# Swapping side chains in an antibody against gpW

The starting design was an antibody Fv set against a helix, a strand and a loop of its target, the putative phage baseplate protein gpW.

Target: MTRLSDSLHWQPALGSFGIVETIADIDQAIRVILRTPKGSDPHRPDFGSNIHLYLDYPIDQAVPHLVRETVEAIRLWEPRCELVKVTPSIEEAQITLRVQWKLADGVKRETEVRL

Starting design: VH: EVQLVESGGGLVQPGGSLRLSCAASGFTFNDHSMNWVRQAPGKGLEWVGEIPSSGDGSTTHYAESVKGRFTISRDDSKNSLYLQMNSLKTEDTAVYYCARRSLVRQGREIHFGSLDPWGQGTTVTVSS VL: DIVMTQTPLSLSVTPGQPASISCKSSQSVMFYDFLNLLNWVLQKPGQSPQRLIYEVDYRYSGVPDRFSGSGSGTDFTLKISRVEAEDVGVYYCMQDLDGPTFGQGTKLEIK

In silico complex, binder last:
Amino acid sequence: MTRLSDSLHWQPALGSFGIVETIADIDQAIRVILRTPKGSDPHRPDFGSNIHLYLDYPIDQAVPHLVRETVEAIRLWEPRCELVKVTPSIEEAQITLRVQWKLADGVKRETEVRL
Amino acid sequence: EVQLVESGGGLVQPGGSLRLSCAASGFTFNDHSMNWVRQAPGKGLEWVGEIPSSGDGSTTHYAESVKGRFTISRDDSKNSLYLQMNSLKTEDTAVYYCARRSLVRQGREIHFGSLDPWGQGTTVTVSS
Amino acid sequence: DIVMTQTPLSLSVTPGQPASISCKSSQSVMFYDFLNLLNWVLQKPGQSPQRLIYEVDYRYSGVPDRFSGSGSGTDFTLKISRVEAEDVGVYYCMQDLDGPTFGQGTKLEIK
Repeated sequence: MTRLSDSLHWQPALGSFGIVETIADIDQAIRVILRTPKGSDPHRPDFGSNIHLYLDYPIDQAVPHLVRETVEAIRLWEPRCELVKVTPSIEEAQITLRVQWKLADGVKRETEVRL
Repeated sequence: EVQLVESGGGLVQPGGSLRLSCAASGFTFNDHSMNWVRQAPGKGLEWVGEIPSSGDGSTTHYAESVKGRFTISRDDSKNSLYLQMNSLKTEDTAVYYCARRSLVRQGREIHFGSLDPWGQGTTVTVSS
Repeated sequence: DIVMTQTPLSLSVTPGQPASISCKSSQSVMFYDFLNLLNWVLQKPGQSPQRLIYEVDYRYSGVPDRFSGSGSGTDFTLKISRVEAEDVGVYYCMQDLDGPTFGQGTKLEIK
């Protein structure tokens, strides 16, 4: 079983140019973490999230589980950012997770993940 | 219209048993956790317990003051919530409310809400 | 159990004047350190409890904008900017993080 410390990639300290690349990398990592069913990657069997287990649930039952699974997965697999807020939203039966996060600079950034 | 209506209250002696019912209408009962909250005469609100929605996988939780004596159950086919109260004590005298746990929509955003709605309550009196 | 402590327990206010109710929790009510699961409930005389505010500062539909909430972590406040006669009743704060628990209630009266 892959431990958190064994699977983390740490980026070196960055200048302002490298901050742009780090932001983009974290944005993509969040999307990958939330869209990868836990257990679906044989090289990283613990990687991903359990969000997929709740996608066919009624919205009133699903949302608390979606928020919990999102927070737990991001904190486990993307420790470079501080998670600020997870806000589910719905439009035409499509659930979107709006993930607000920040780095040590305190600037809030947002990643939207369509489910 | 979303409605919750409690029934089954009455006068009972200490050590006795009583079963309360809560009839739900106007929403998909199966999808929601349900709660019992009580209020002793002249006192504040006290949570009694919560039964999760069907298929949630969670267990029913109880306040320490009622654990082992009260059992919450639900019958989704009848849109009904129940509270079985055994080994009743005088301090169980209260108005008993059922309340639904529900999310709140703010535009397209979905927020964790509160207990909404609340029923009108049913009175339980435990006295010798 | 998370203990919720309200002050004052009773409040008498001249109509049109502001009112403020404090609610303190024995431990943080933050869900995963970002979402305060703190609600306010109103019980008008002779009625069952009704929802008022959720997630610290969001008003339920139909709640007048003279009601506002604030706070974070363990310290929360409900404010009524201009008290009206219809605002009389008992106000409860309620945490929803770990088995709902209520404050003792604050009785609001018109003086």

The structures and effects on binding here all came from a computer model's assessment of the interface, not from experiments. HC and LC mark the antibody's heavy and light chains, each numbered sequentially, and residues without a chain label belong to gpW.

CDR-H3 ran along the target strand, with backbone hydrogen bonds from HC R108 to I90 and from HC I110 to P88. CDR-H1 and CDR-H2 met the loop spanning P58 to Q61. From CDR-L1, LC Y32 lay on the helix and LC F34 bridged helix and strand. Each mutant was compared with its parent, the best design up to that point.

1. HC L103F enlarged a CDR-H3 leucine that rested against D60 and V63. Predicted binding was much weaker, and the swap was dropped. The antibody could not be placed reliably, so crowding by the rigid ring is only a guess.

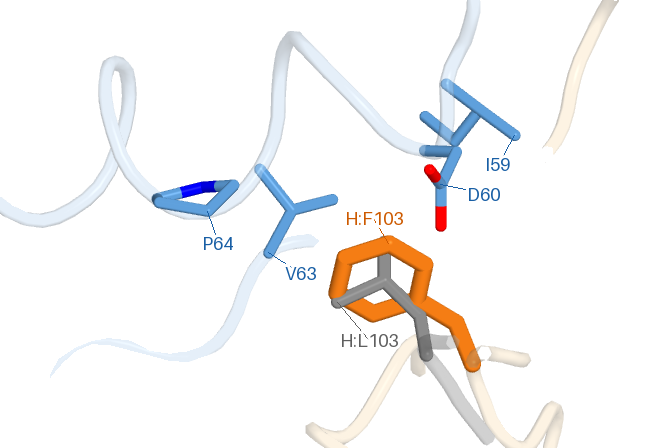
HC L103F near I59, D60, V63 and P64, with the old side chain gray, the new one orange and target residues blue. Only one of the repeated predictions is pictured each time, with dashes for its possible hydrogen bonds; the description keeps to bonds found in a majority of the models.

2. LC F34V trimmed the CDR-L1 ring that touched V71, V84, K85 and V86. Predicted binding was stronger, and this mutant became the parent. Valine traded V86 for L83, while LC F31 reached P64, LC L35 reached V67 and LC D33 formed a salt bridge with R75. The compact side chain probably let the loop settle, outweighing lost hydrogen bonds to H65 and E72.

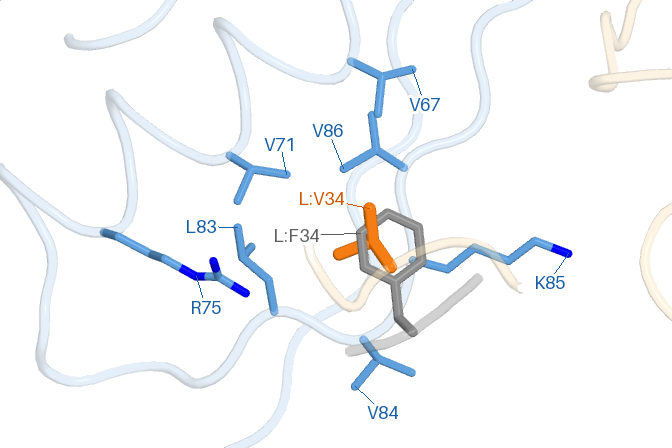
LC F34V beside V71, R75 and the strand from L83 to V86.

3. HC S54I replaced a CDR-H2 serine that had made a backbone hydrogen bond to Q61. With predicted binding about the same, the parent stayed. Isoleucine found no lasting partner, suggesting that this position contributed little.

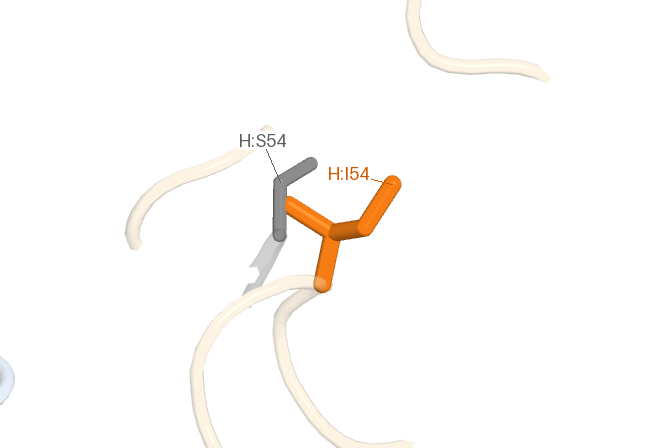
A close view of HC S54I, with no target residues drawn.

4. HC I110W/F112V changed the CDR-H3 isoleucine lying on I59 and I90 and the phenylalanine covering V63 and P64. The pair weakened predicted binding and was set aside. Tryptophan kept the isoleucine's contacts, but valine only grazed V63. Lost hydrophobic cover is a plausible cause, though either swap could have been responsible.

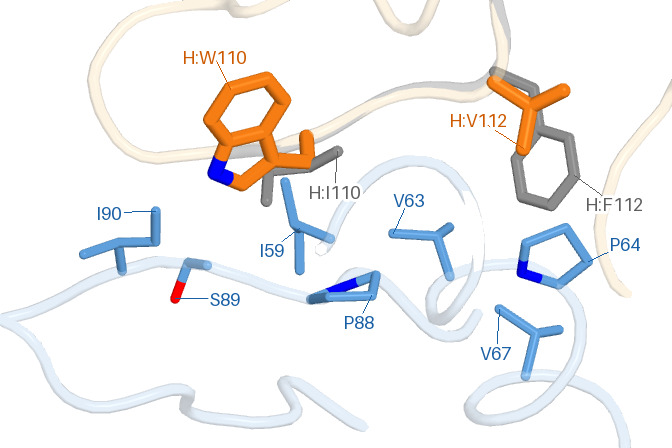
HC I110W/F112V with I59, V63, P64, P88 and I90.

5. HC R105M exchanged a CDR-H3 arginine that just brushed I59 and I90. Predicted binding grew stronger, and the swap was carried forward. Methionine settled onto I90, HC I110 added packing against P88, and LC V34 reached V86. A flexible, uncharged side chain likely suited the target's isoleucines better than a charged one.

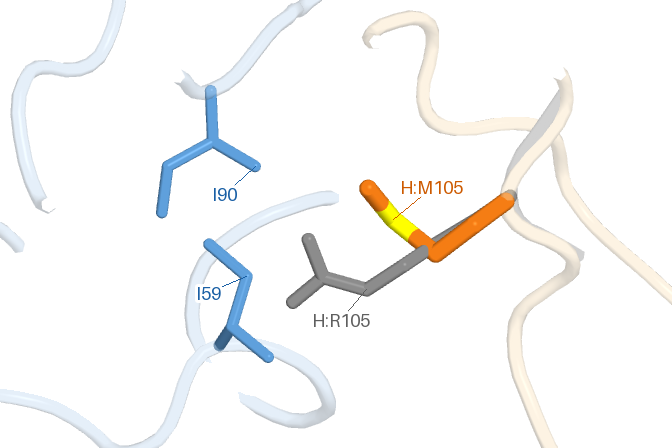
HC R105M next to I59 and I90.

6. LC D33K reversed the charge of the CDR-L1 aspartate paired with R75. The result was weaker predicted binding, so aspartate stayed. Lysine merely skimmed R75, L83 and V84, and its neighbors lost their hold on P64 and V86. Replacing a salt bridge with like charges probably loosened the loop.

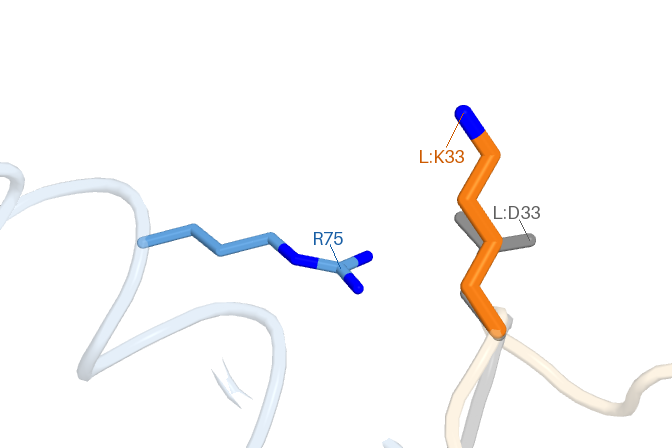
LC D33K and the target's R75.

7. HC D31Y/L103G altered a CDR-H1 aspartate touching P58 and the CDR-H3 leucine against D60 and V63. Predicted binding came out stronger, making this the new parent. Tyrosine stayed on P58 and added a backbone hydrogen bond to Q61. The glycine backbone and HC S102 both hydrogen-bonded to D60, and LC Y32 regained its bond to E72. These polar contacts apparently outweighed lost packing on Q61 and V67, but this mutant alone could not divide the credit between the swaps.

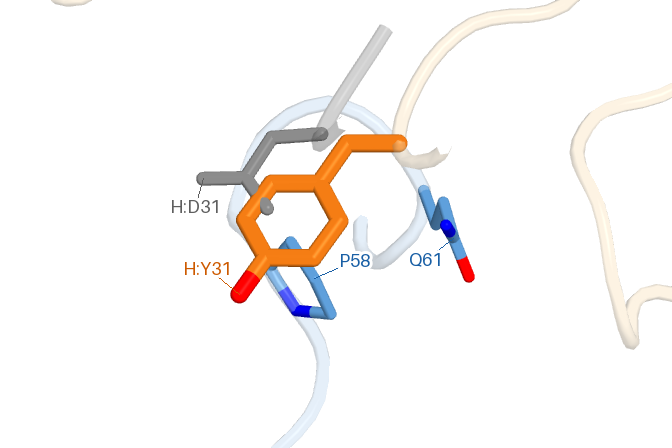
HC D31Y alongside P58 and Q61.

8. HC R108S shortened the CDR-H3 arginine that formed a salt bridge with E91 and paired with the backbone of I90. Predicted binding hardly moved, and the parent was retained. Serine lost the salt bridge but kept the backbone bond and still touched E91, suggesting that the charge pair was dispensable.

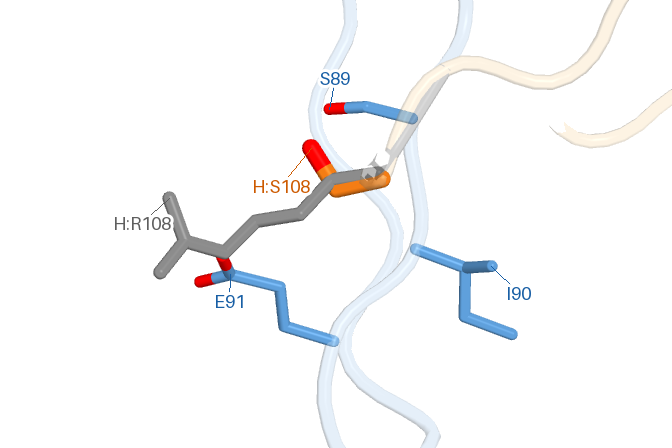
HC R108S beside S89, I90 and E91.

9. HC I110Y put an aromatic ring where isoleucine nestled among I59, V63, P88, S89 and I90. This mutant had weaker predicted binding and was discarded. Tyrosine kept the backbone bond to P88 but gave up packing along the strand. It also hydrogen-bonded to D60, which HC H32 and HC S102 released. The ring seems to have fitted the hydrophobic patch poorly and displaced useful contacts.

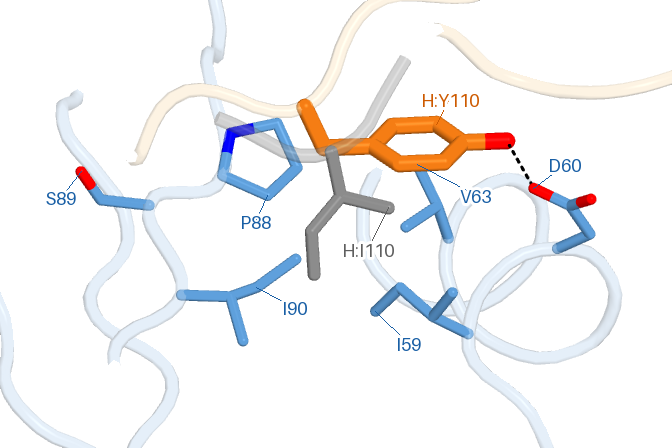
HC I110Y among I59, D60, V63, P88, S89 and I90.

10. HC G103L restored the original leucine in place of the glycine whose backbone bonded to D60, leaving HC Y31 intact. Predicted binding was weaker, so glycine remained. Leucine again leaned on D60 and V63, but the hydrogen bonds to D60 from this position and HC S102 disappeared. This isolated a benefit of glycine, probably that it let the loop approach the carboxylate closely.

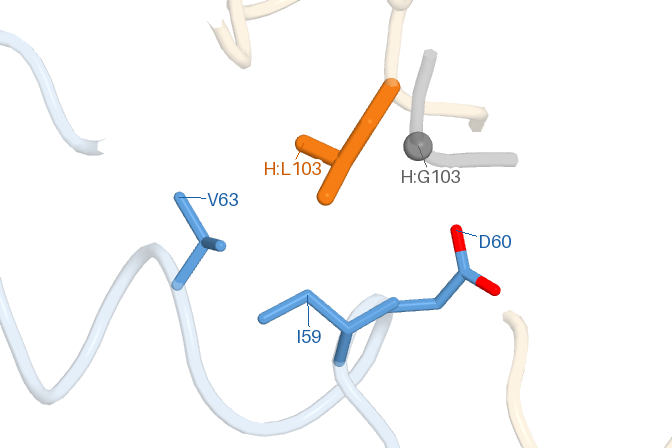
HC G103L near I59, D60 and V63.

11. LC V34W placed the largest side chain where valine fitted between V71 and the strand from L83 to V86. Predicted binding became far weaker, and the parent stood. No dependable structure emerged to explain it, though tryptophan may have been too bulky for that groove.

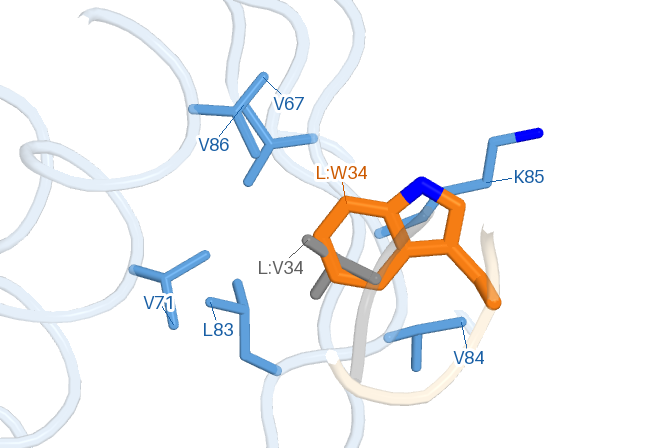
LC V34W with V67, V71 and L83 through V86.

12. HC S102D/G103F replaced both CDR-H3 residues that hydrogen-bonded to D60. Much weaker predicted binding ruled the pair out. Aspartate made no stable contact, and phenylalanine lay across D60, V63 and P64 without the backbone bond. Repulsion from D60 and the ring's bulk could each have contributed.

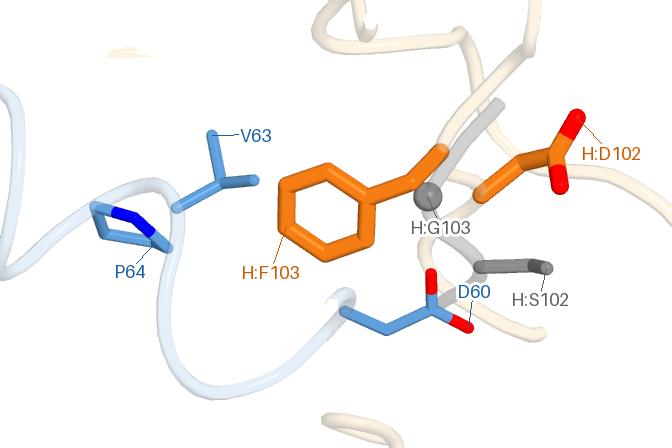
HC S102D/G103F beside D60, V63 and P64.

13. HC R108H/F112I changed the arginine at I90 and E91 together with the phenylalanine on V63 and P64. Predicted binding was essentially unchanged, and neither swap was adopted. Histidine preserved the backbone pairing with I90, and isoleucine covered the same residues as the ring. Each replacement appeared to supply what mattered at its position.

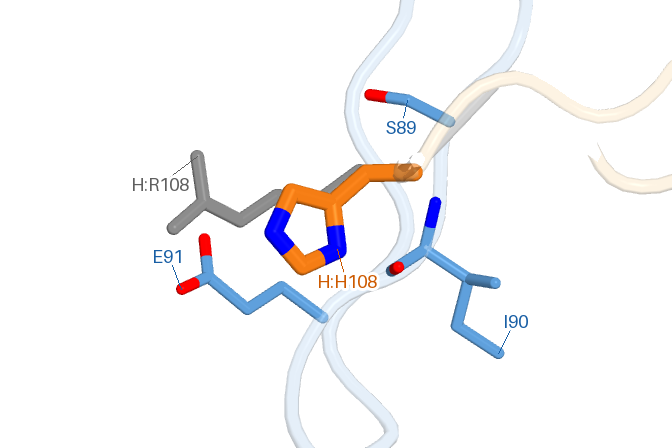
HC R108H alongside S89, I90 and E91.

14. LC V34L added one carbon to the valine contacting V71 and L83 through V86. Predicted binding was far weaker, and valine was kept. Leucine held V71, L83 and V84 but lost K85 and V86, and the salt bridge from LC D33 to R75 broke. Since the larger phenylalanine had once fitted here, shape probably mattered as well as size: valine branches right beside the backbone, leucine one carbon farther out.

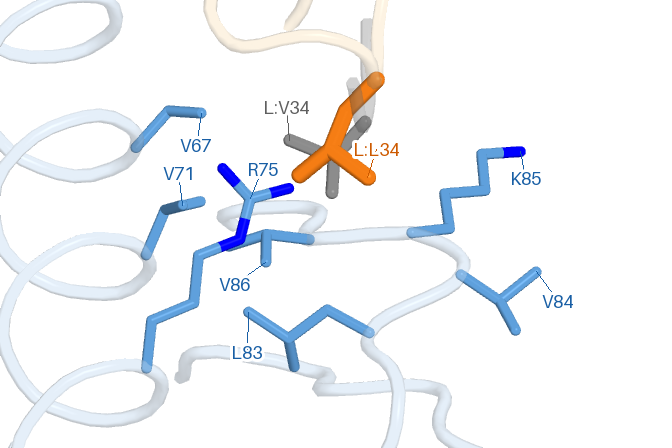
LC V34L near V71, R75 and L83 through V86.

The best design overall was mutant 7, which carried HC D31Y/L103G/R105M and LC F34V. Its predicted binding was much stronger than the starting design's, and its interface was modelled with confidence.

Final design: VH: EVQLVESGGGLVQPGGSLRLSCAASGFTFNYHSMNWVRQAPGKGLEWVGEIPSSGDGSTTHYAESVKGRFTISRDDSKNSLYLQMNSLKTEDTAVYYCARRSGVMQGREIHFGSLDPWGQGTTVTVSS VL: DIVMTQTPLSLSVTPGQPASISCKSSQSVMFYDVLNLLNWVLQKPGQSPQRLIYEVDYRYSGVPDRFSGSGSGTDFTLKISRVEAEDVGVYYCMQDLDGPTFGQGTKLEIK

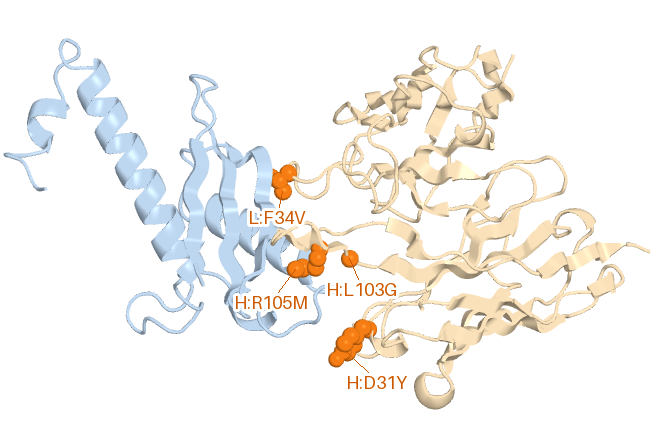
The whole final complex, with gpW pale blue, the antibody pale orange and side chains that differ from the start as orange spheres.

Along the gpW strand, the predictions favored backbone pairing backed by nonpolar side chains: isoleucine at HC 110 and methionine at HC 105, both against I59 and I90. HC 108 kept its backbone bond without needing a positive charge, and HC 112 appeared to accept either phenylalanine or isoleucine over V63 and P64.

At the target loop, they favored small hydrogen-bond donors facing D60, with glycine at HC 103 and serine beside it at HC 102. HC Y31 sat on P58, although its own benefit was never isolated. On the light chain, the preferred arrangement was valine at LC 34 between helix and strand, an acid at LC 33 opposite R75, and LC Y32 lying along the helix.

The changes to avoid, by these predictions, were bulk at HC 103, a positive charge at LC 33, and larger residues at LC 34, even leucine. Tyrosine at HC 110 was also disfavored. Tryptophan there, valine at HC 112 and an acid at HC 102 remained suspects, having been tried only in pairs.